Side-chain changes in a minibinder against a Flavobacteriaceae flavin mononucleotide-binding protein

The binder covers a surface of helices, loops and a little strand on this flavin mononucleotide-binding protein from Flavobacteriaceae. Aromatic and aliphatic side chains make up much of the patch, with charged and polar groups among them. All structures and changes in binding described here are predictions from computation, and none is an experimental observation.

The target sequence is: MIKNLEIQQCIQLLGKNYIARLGYIYGSTPHVIPITYFHDAEEKCIISYSSEGHKLDAMRRFDSVSLQVDEITDVHHWQSVLVQGRFQELKGSTAKKYLHKFAEGVQRIIEDHDGDAKFISDFSSRIFGKEAPVVFIIRINAINGKERTGK

The starting minibinder, of 79 residues, is: MNFEGYTLEEFERWVLENPEKIKENAEAQARFLMRRFPDRRIKIRVAFFFMIYLSQSETPEESARDVLEFVRSLKKAAQ

Co-folded model of the target and the binder:
Amino acid sequence: MIKNLEIQQCIQLLGKNYIARLGYIYGSTPHVIPITYFHDAEEKCIISYSSEGHKLDAMRRFDSVSLQVDEITDVHHWQSVLVQGRFQELKGSTAKKYLHKFAEGVQRIIEDHDGDAKFISDFSSRIFGKEAPVVFIIRINAINGKERTGK
Amino acid sequence: MNFEGYTLEEFERWVLENPEKIKENAEAQARFLMRRFPDRRIKIRVAFFFMIYLSQSETPEESARDVLEFVRSLKKAAQ
């Protein structure tokens, strides 16, 4: 049976996860890629970062984006949440404010979910040589979710 | 540059005395602090700080302050 999630269930799913699928438009084509994120329920935004590149250029040109998270046990048992919102790039002290929330939130989630060693190993390479990552938020316009349970 | 052989106090002094060099040596500082504080939880915080948070500091003096405050937080967490 497939049912709509209540908003609190959507917020719970967003709060338990730190990896999402970010949807953005380039030209007339939708693109979807994985990102690390933190949902700030108080400020009603998604906090993330990106290197310069195709995705960031696209979102600067057209700021309507989506973000999807799920938890899937099998074809009969899953939850999925879709966030719709607008991209906003941050700098300086504003970015630092949101990054404090991001760091605390993601670390707590990783600890609760037995940690992803790949996340840590990705920092073992030399990635500080050229460009600072860009900090951004998604200002949330809508949150909708669905779940399937049994049968 | 690397900080092999440095004590934590010597590292903090270098940060105070070389604010203009902090951002260009972010990886070396991260590796030093990860060796000094080997706890898995702290390694995540160190990586995030030097890779992402520090990039938002706008002046060398701000960068130095940010690093020293971060080191203070690591000492507290390691107790």

Binder helix 4 supplies most of the starting interface. Helix 3 lies against target F128, the loop before helix 4 reaches target Q107 and E111, and helix 5 faces target K96. Each design modifies the current lead, the best design up to that point, which is initially the starting sequence.

The first design makes the change I52->Y in helix 4, where the isoleucine nestles against target Y49, L99 and P133. Computed binding goes down sharply. The variant has no reliable placement on the target, but a likely reason is that this hydrophobic recess cannot take a long ring with a polar tip.

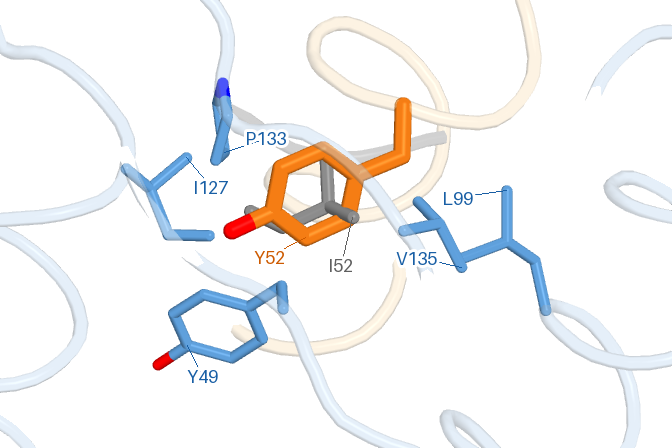
I52->Y beside target Y49, L99 and P133, with the old side chain in gray, the new one in orange and target residues in blue. Only one of the repeated predictions is pictured each time, with dashes for its possible hydrogen bonds; only those that persist from model to model count as bonds in the text.

D66->L replaces a helix 5 aspartate that forms a salt bridge with target K96. The change is disfavored by the calculation, and the bound arrangement becomes uncertain. Leucine cannot pair with the lysine's positive charge, which probably accounts for the loss.

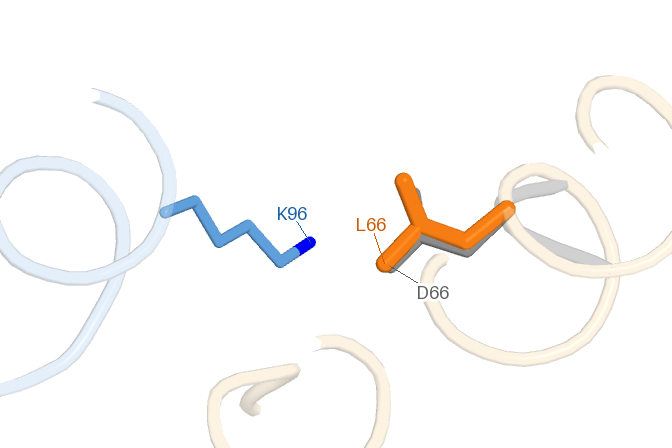
D66->L near target K96, with the variant laid onto the earlier design's pose.

R41->N alters the loop before helix 4. The arginine lies against target E111 in a salt bridge and also makes a backbone hydrogen bond to target Q107. Computed binding stays about level, and the current lead is kept. Asparagine only grazes those residues, suggesting that the arginine's interactions bring little net benefit, perhaps because water competes for them.

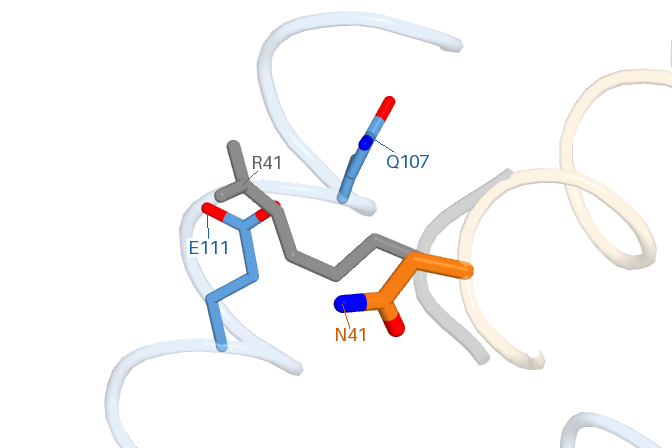
R41->N with target Q107 and E111.

Y53->W enlarges a helix 4 ring that rests on target K96, L99 and H100 and hydrogen bonds to the histidine. This is expected to reduce affinity. The new contacts cannot be assigned with confidence, though the missing hydroxyl or the broader ring could be responsible.

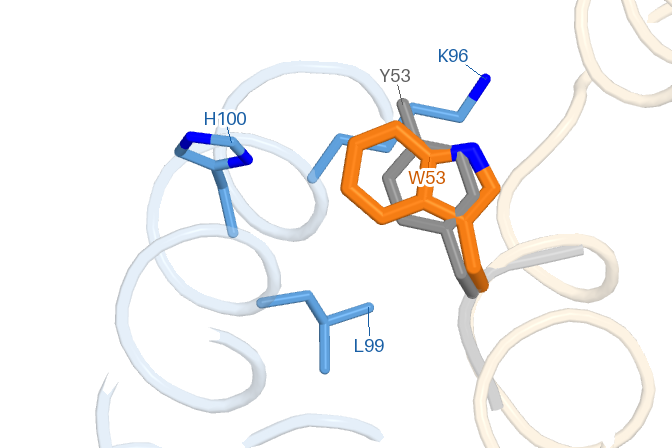
Y53->W with target K96, L99 and H100.

D66->Q exchanges the aspartate paired with target K96 for a neutral amide. Computed binding goes down steeply, and no dependable complex emerges. Since both leucine and glutamine lose ground, the position seems to need negative charge, and polarity alone appears insufficient. The contacts do not explain why glutamine costs more.

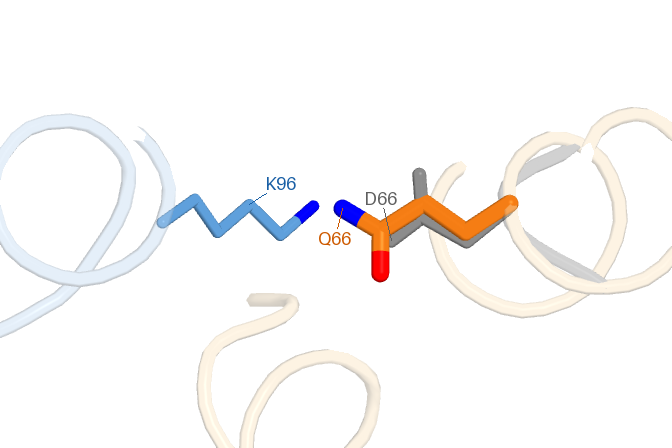
D66->Q near target K96, with the variant superimposed on the earlier design's pose.

The next design combines R41->Y and I44->Q. The arginine engages target Q107 and E111, while the isoleucine, early in helix 4, touches target I110 and I120. The pair is favored by the calculation and becomes the current lead. Binder Y41 lies against target E111, and binder Q44 keeps the contact with target I120 while hydrogen bonding to the backbone of target A117. Elsewhere, binder F48 gains target Y49 and binder M51 loses target F123. An amide plausibly suits a target loop with backbone groups available for bonding, but neither change can be credited alone.

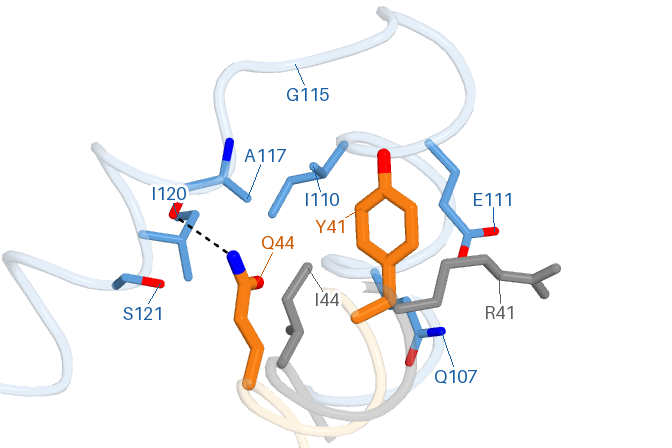
R41->Y and I44->Q among target Q107, I110, E111, A117 and I120.

Q56->L replaces a helix 4 glutamine that hydrogen bonds to the backbone of target G92 and touches target A95, K96 and V135. The calculation strongly disfavors it and yields no trustworthy bound structure. Leucine has similar bulk but no hydrogen-bonding side chain, so it may leave the target backbone without a polar partner.

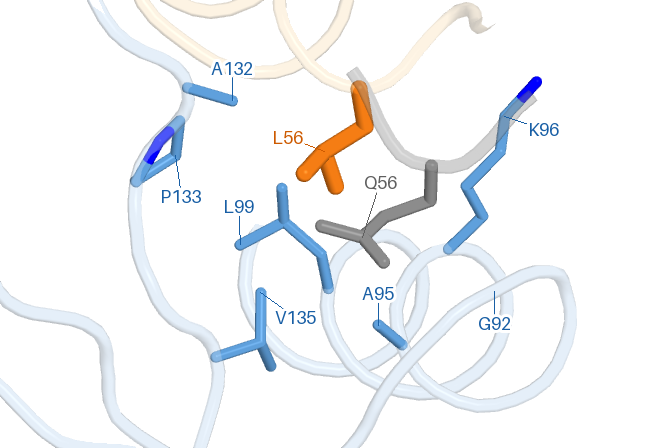
Q56->L with target G92, A95, K96 and V135.

In helix 3, E27->W changes a glutamate that leans on target F128. Computed binding goes down. The tryptophan finds no lasting contact with the target, and the hydrogen bond from binder Q56 moves from the backbone of target G92 to that of target P133. The large ring apparently cannot settle against the phenylalanine from this position.

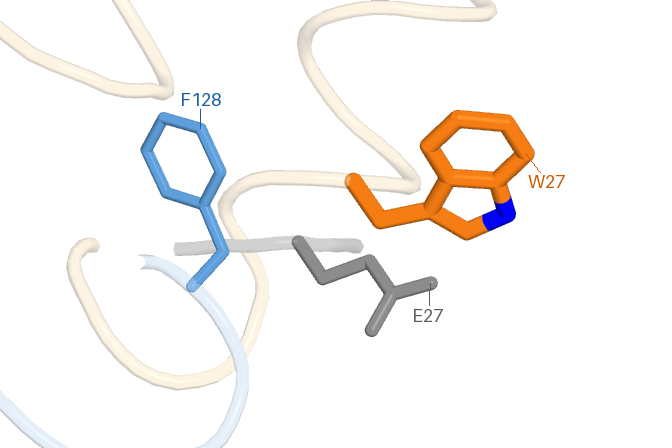
E27->W beside target F128.

M51->V shortens a helix 4 side chain that sits against target I127 and F128. The change is expected to enhance affinity, and it joins Y41 and Q44 in the current lead. Valine touches the same target residues, so the contacts alone do not explain the gain. One possibility is that a compact side chain gives up less freedom on binding than flexible methionine does.

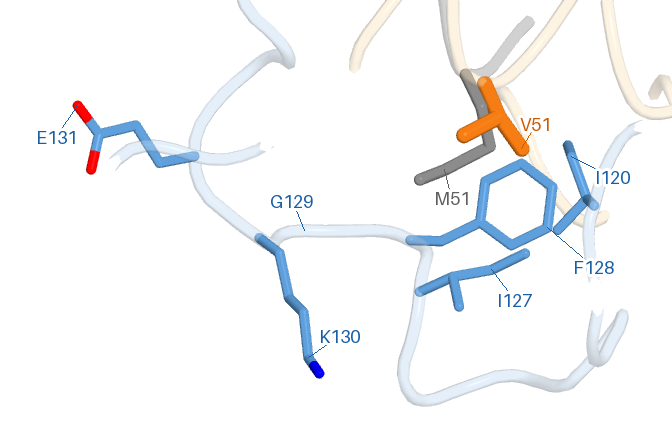
M51->V with target I120, I127 and F128.

R40->P and Q56->L come together in the next design. The loop arginine forms a salt bridge with target D116, and the glutamine bonds to the backbone of target G92 amid target A95, K96 and V135. Computed binding goes down by a wide margin, leaving the binder's placement unresolved. Q56->L carries a large penalty by itself and could explain the result, so little can be concluded about the proline.

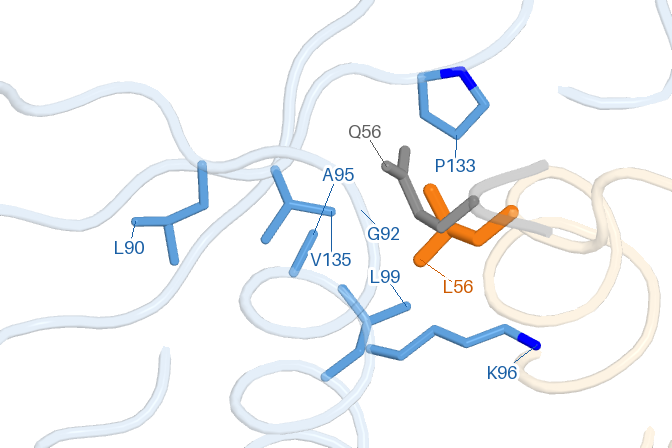
Q56->L among target G92, A95, K96, P133 and V135.

E27->K and I52->K put lysines in place of the glutamate touching target S125 and F128 and the isoleucine touching target Y49, L99 and P133. This design is expected to reduce affinity greatly, and its contacts are too uncertain to describe. Burying a charge at binder position 52 is a likely cause, in keeping with the poor tolerance of tyrosine there, although the charge reversal at position 27 may contribute.

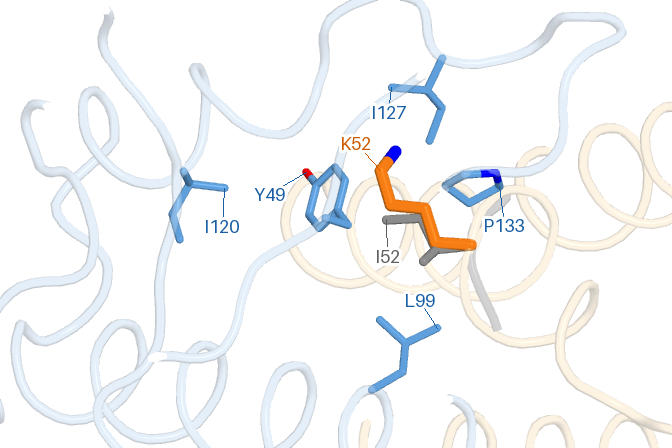
I52->K with target Y49, L99, I120 and P133.

S55->P changes a serine late in helix 4 that only brushes target A132 and P133. Computed binding goes up, and the proline is carried into the current lead. Its ring sits against both target residues, and this added nonpolar contact may outweigh the usual cost of proline in a helix.

The wider interface also adjusts, which may contribute. Binder E27 gains a hydrogen bond to target S125, binder Q44 gains one to the backbone of target F119, and binder V46 meets target F123. Meanwhile, binder F50 leaves target F128, and binder Q56 loses its bond to target G92 and its contact with target A95.

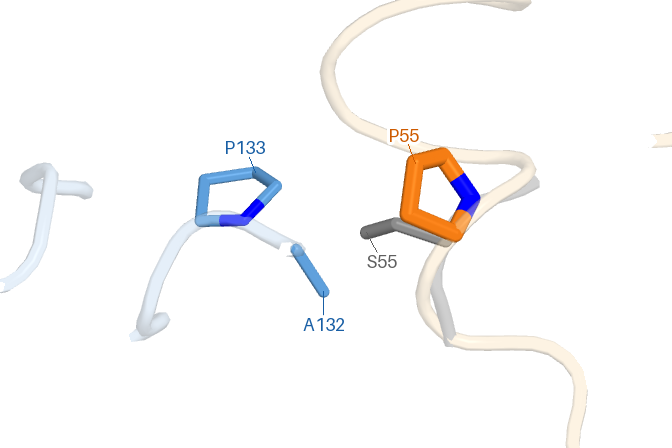
S55->P beside target A132 and P133.

Y41->F removes the hydroxyl from the loop tyrosine, which now rests on target Q107 and E111. The calculation is essentially indifferent, so tyrosine stays. Phenylalanine keeps these contacts and adds target I110, while binder R40 gains a hydrogen bond to the backbone of target G115. The hydroxyl therefore seems dispensable.

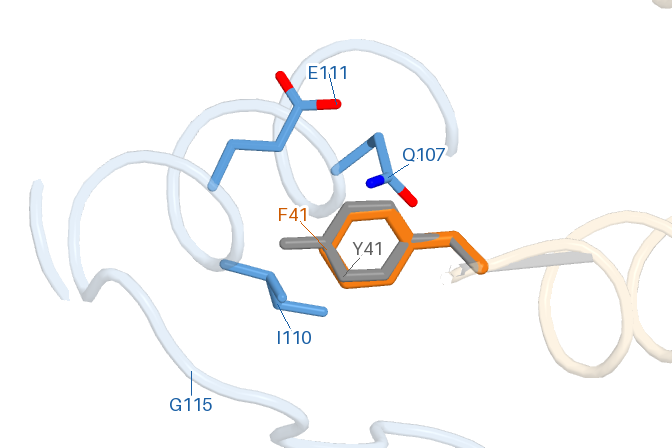
Y41->F with target Q107, I110, E111 and G115.

V46->I adds a carbon to the helix 4 valine that touches target F123. This is disfavored by the calculation. Isoleucine holds no consistent target contact, and helix 3 loses the links from binder E27, A30 and R31 to target S125, F128 and F123, respectively, the first of them a hydrogen bond. Binder Y41 does gain a hydrogen bond to target D114, but the extra bulk may disturb how helices 3 and 4 sit together on the target.

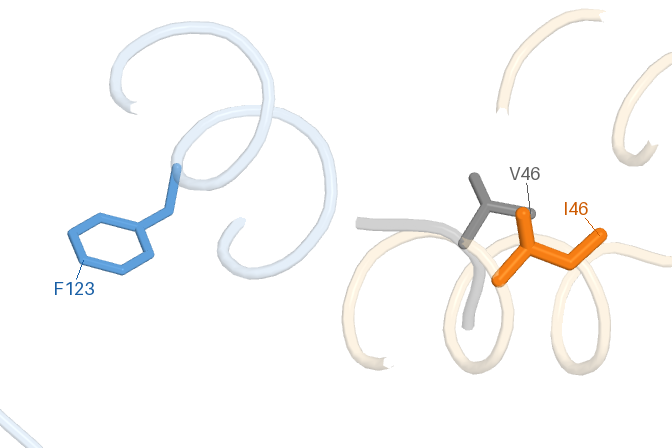
V46->I beside target F123.

Q44->W and Q56->L replace two helix 4 glutamines. In the current lead, Q44 bonds to the backbone of target A117 and F119, while Q56 bonds to the backbone of target P133 and touches target K96, L99 and V135. Computed binding goes down heavily. Tryptophan spreads across target A103, V106, Q107, F119 and F123, leucine touches target A95 and K96, and binder E27 parts from target S125. The new nonpolar contacts apparently do not repay the lost hydrogen bonds, though the presence of Q56->L obscures the tryptophan's own effect.

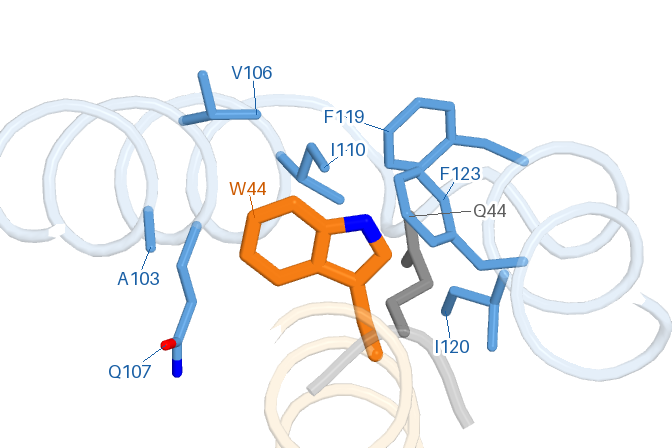
Q44->W among target A103, V106, Q107, F119 and F123.

A26->E and R40->H change a helix 3 alanine that lies against target F128 and a loop arginine that now scarcely reaches target G115 and D116. The pair is strongly disfavored by the calculation. Glutamate makes only glancing contact with target F128, and histidine has no stable partner. Hydrogen bonds from binder E27 to target S125 and from binder Q44 to target F119 disappear, as does the salt bridge from binder R45 to target E111. A carboxylate may fit poorly beside the phenylalanine ring, but the two changes cannot be separated.

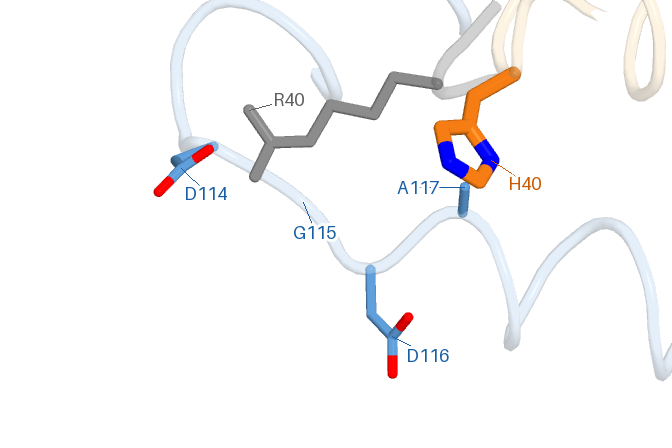
R40->H near target D114, G115, D116 and A117.

The best design overall carries R41->Y, I44->Q, M51->V and S55->P. Its computed binding is far above that of the start, and its interface is predicted with confidence.

Its sequence is: MNFEGYTLEEFERWVLENPEKIKENAEAQARFLMRRFPDRYIKQRVAFFFVIYLPQSETPEESARDVLEFVRSLKKAAQ

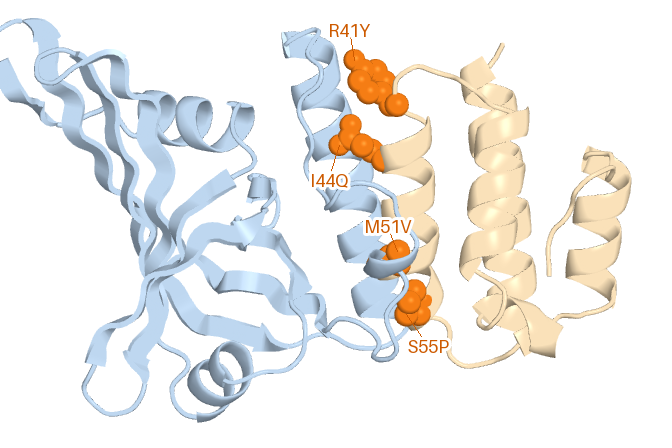
The whole final complex, with the target in pale blue, the binder in pale orange and side chains that differ from the start as orange spheres.

Against this target, the predictions favor a closely fitted hydrophobic center on binder helix 4. F48 and I52 cover the patch around target Y49 and L99, and position 52 prefers isoleucine to tyrosine. Compact side chains suit the target's loops: valine at 46 against target F123, valine at 51 against target I127 and F128, and proline at 55 against target A132 and P133. Tyrosine is preferred to tryptophan at 53, and helix 3 does best among these designs with A26 and E27 beside target F128.

Around that center, the predictions favor specific polar partners: glutamine at 56 for the target backbone, aspartate at 66 for target K96, and glutamine at 44, supported only in combination with Y41, for the backbone of target A117 and F119. Binder position 41 is comparatively tolerant. The changes to avoid, by these calculations, are removing the amide at 56, neutralizing 66, and adding bulk at 27, 46, 52 or 53. New charges at 26 and 52 are also suspect, although that evidence comes only from paired changes.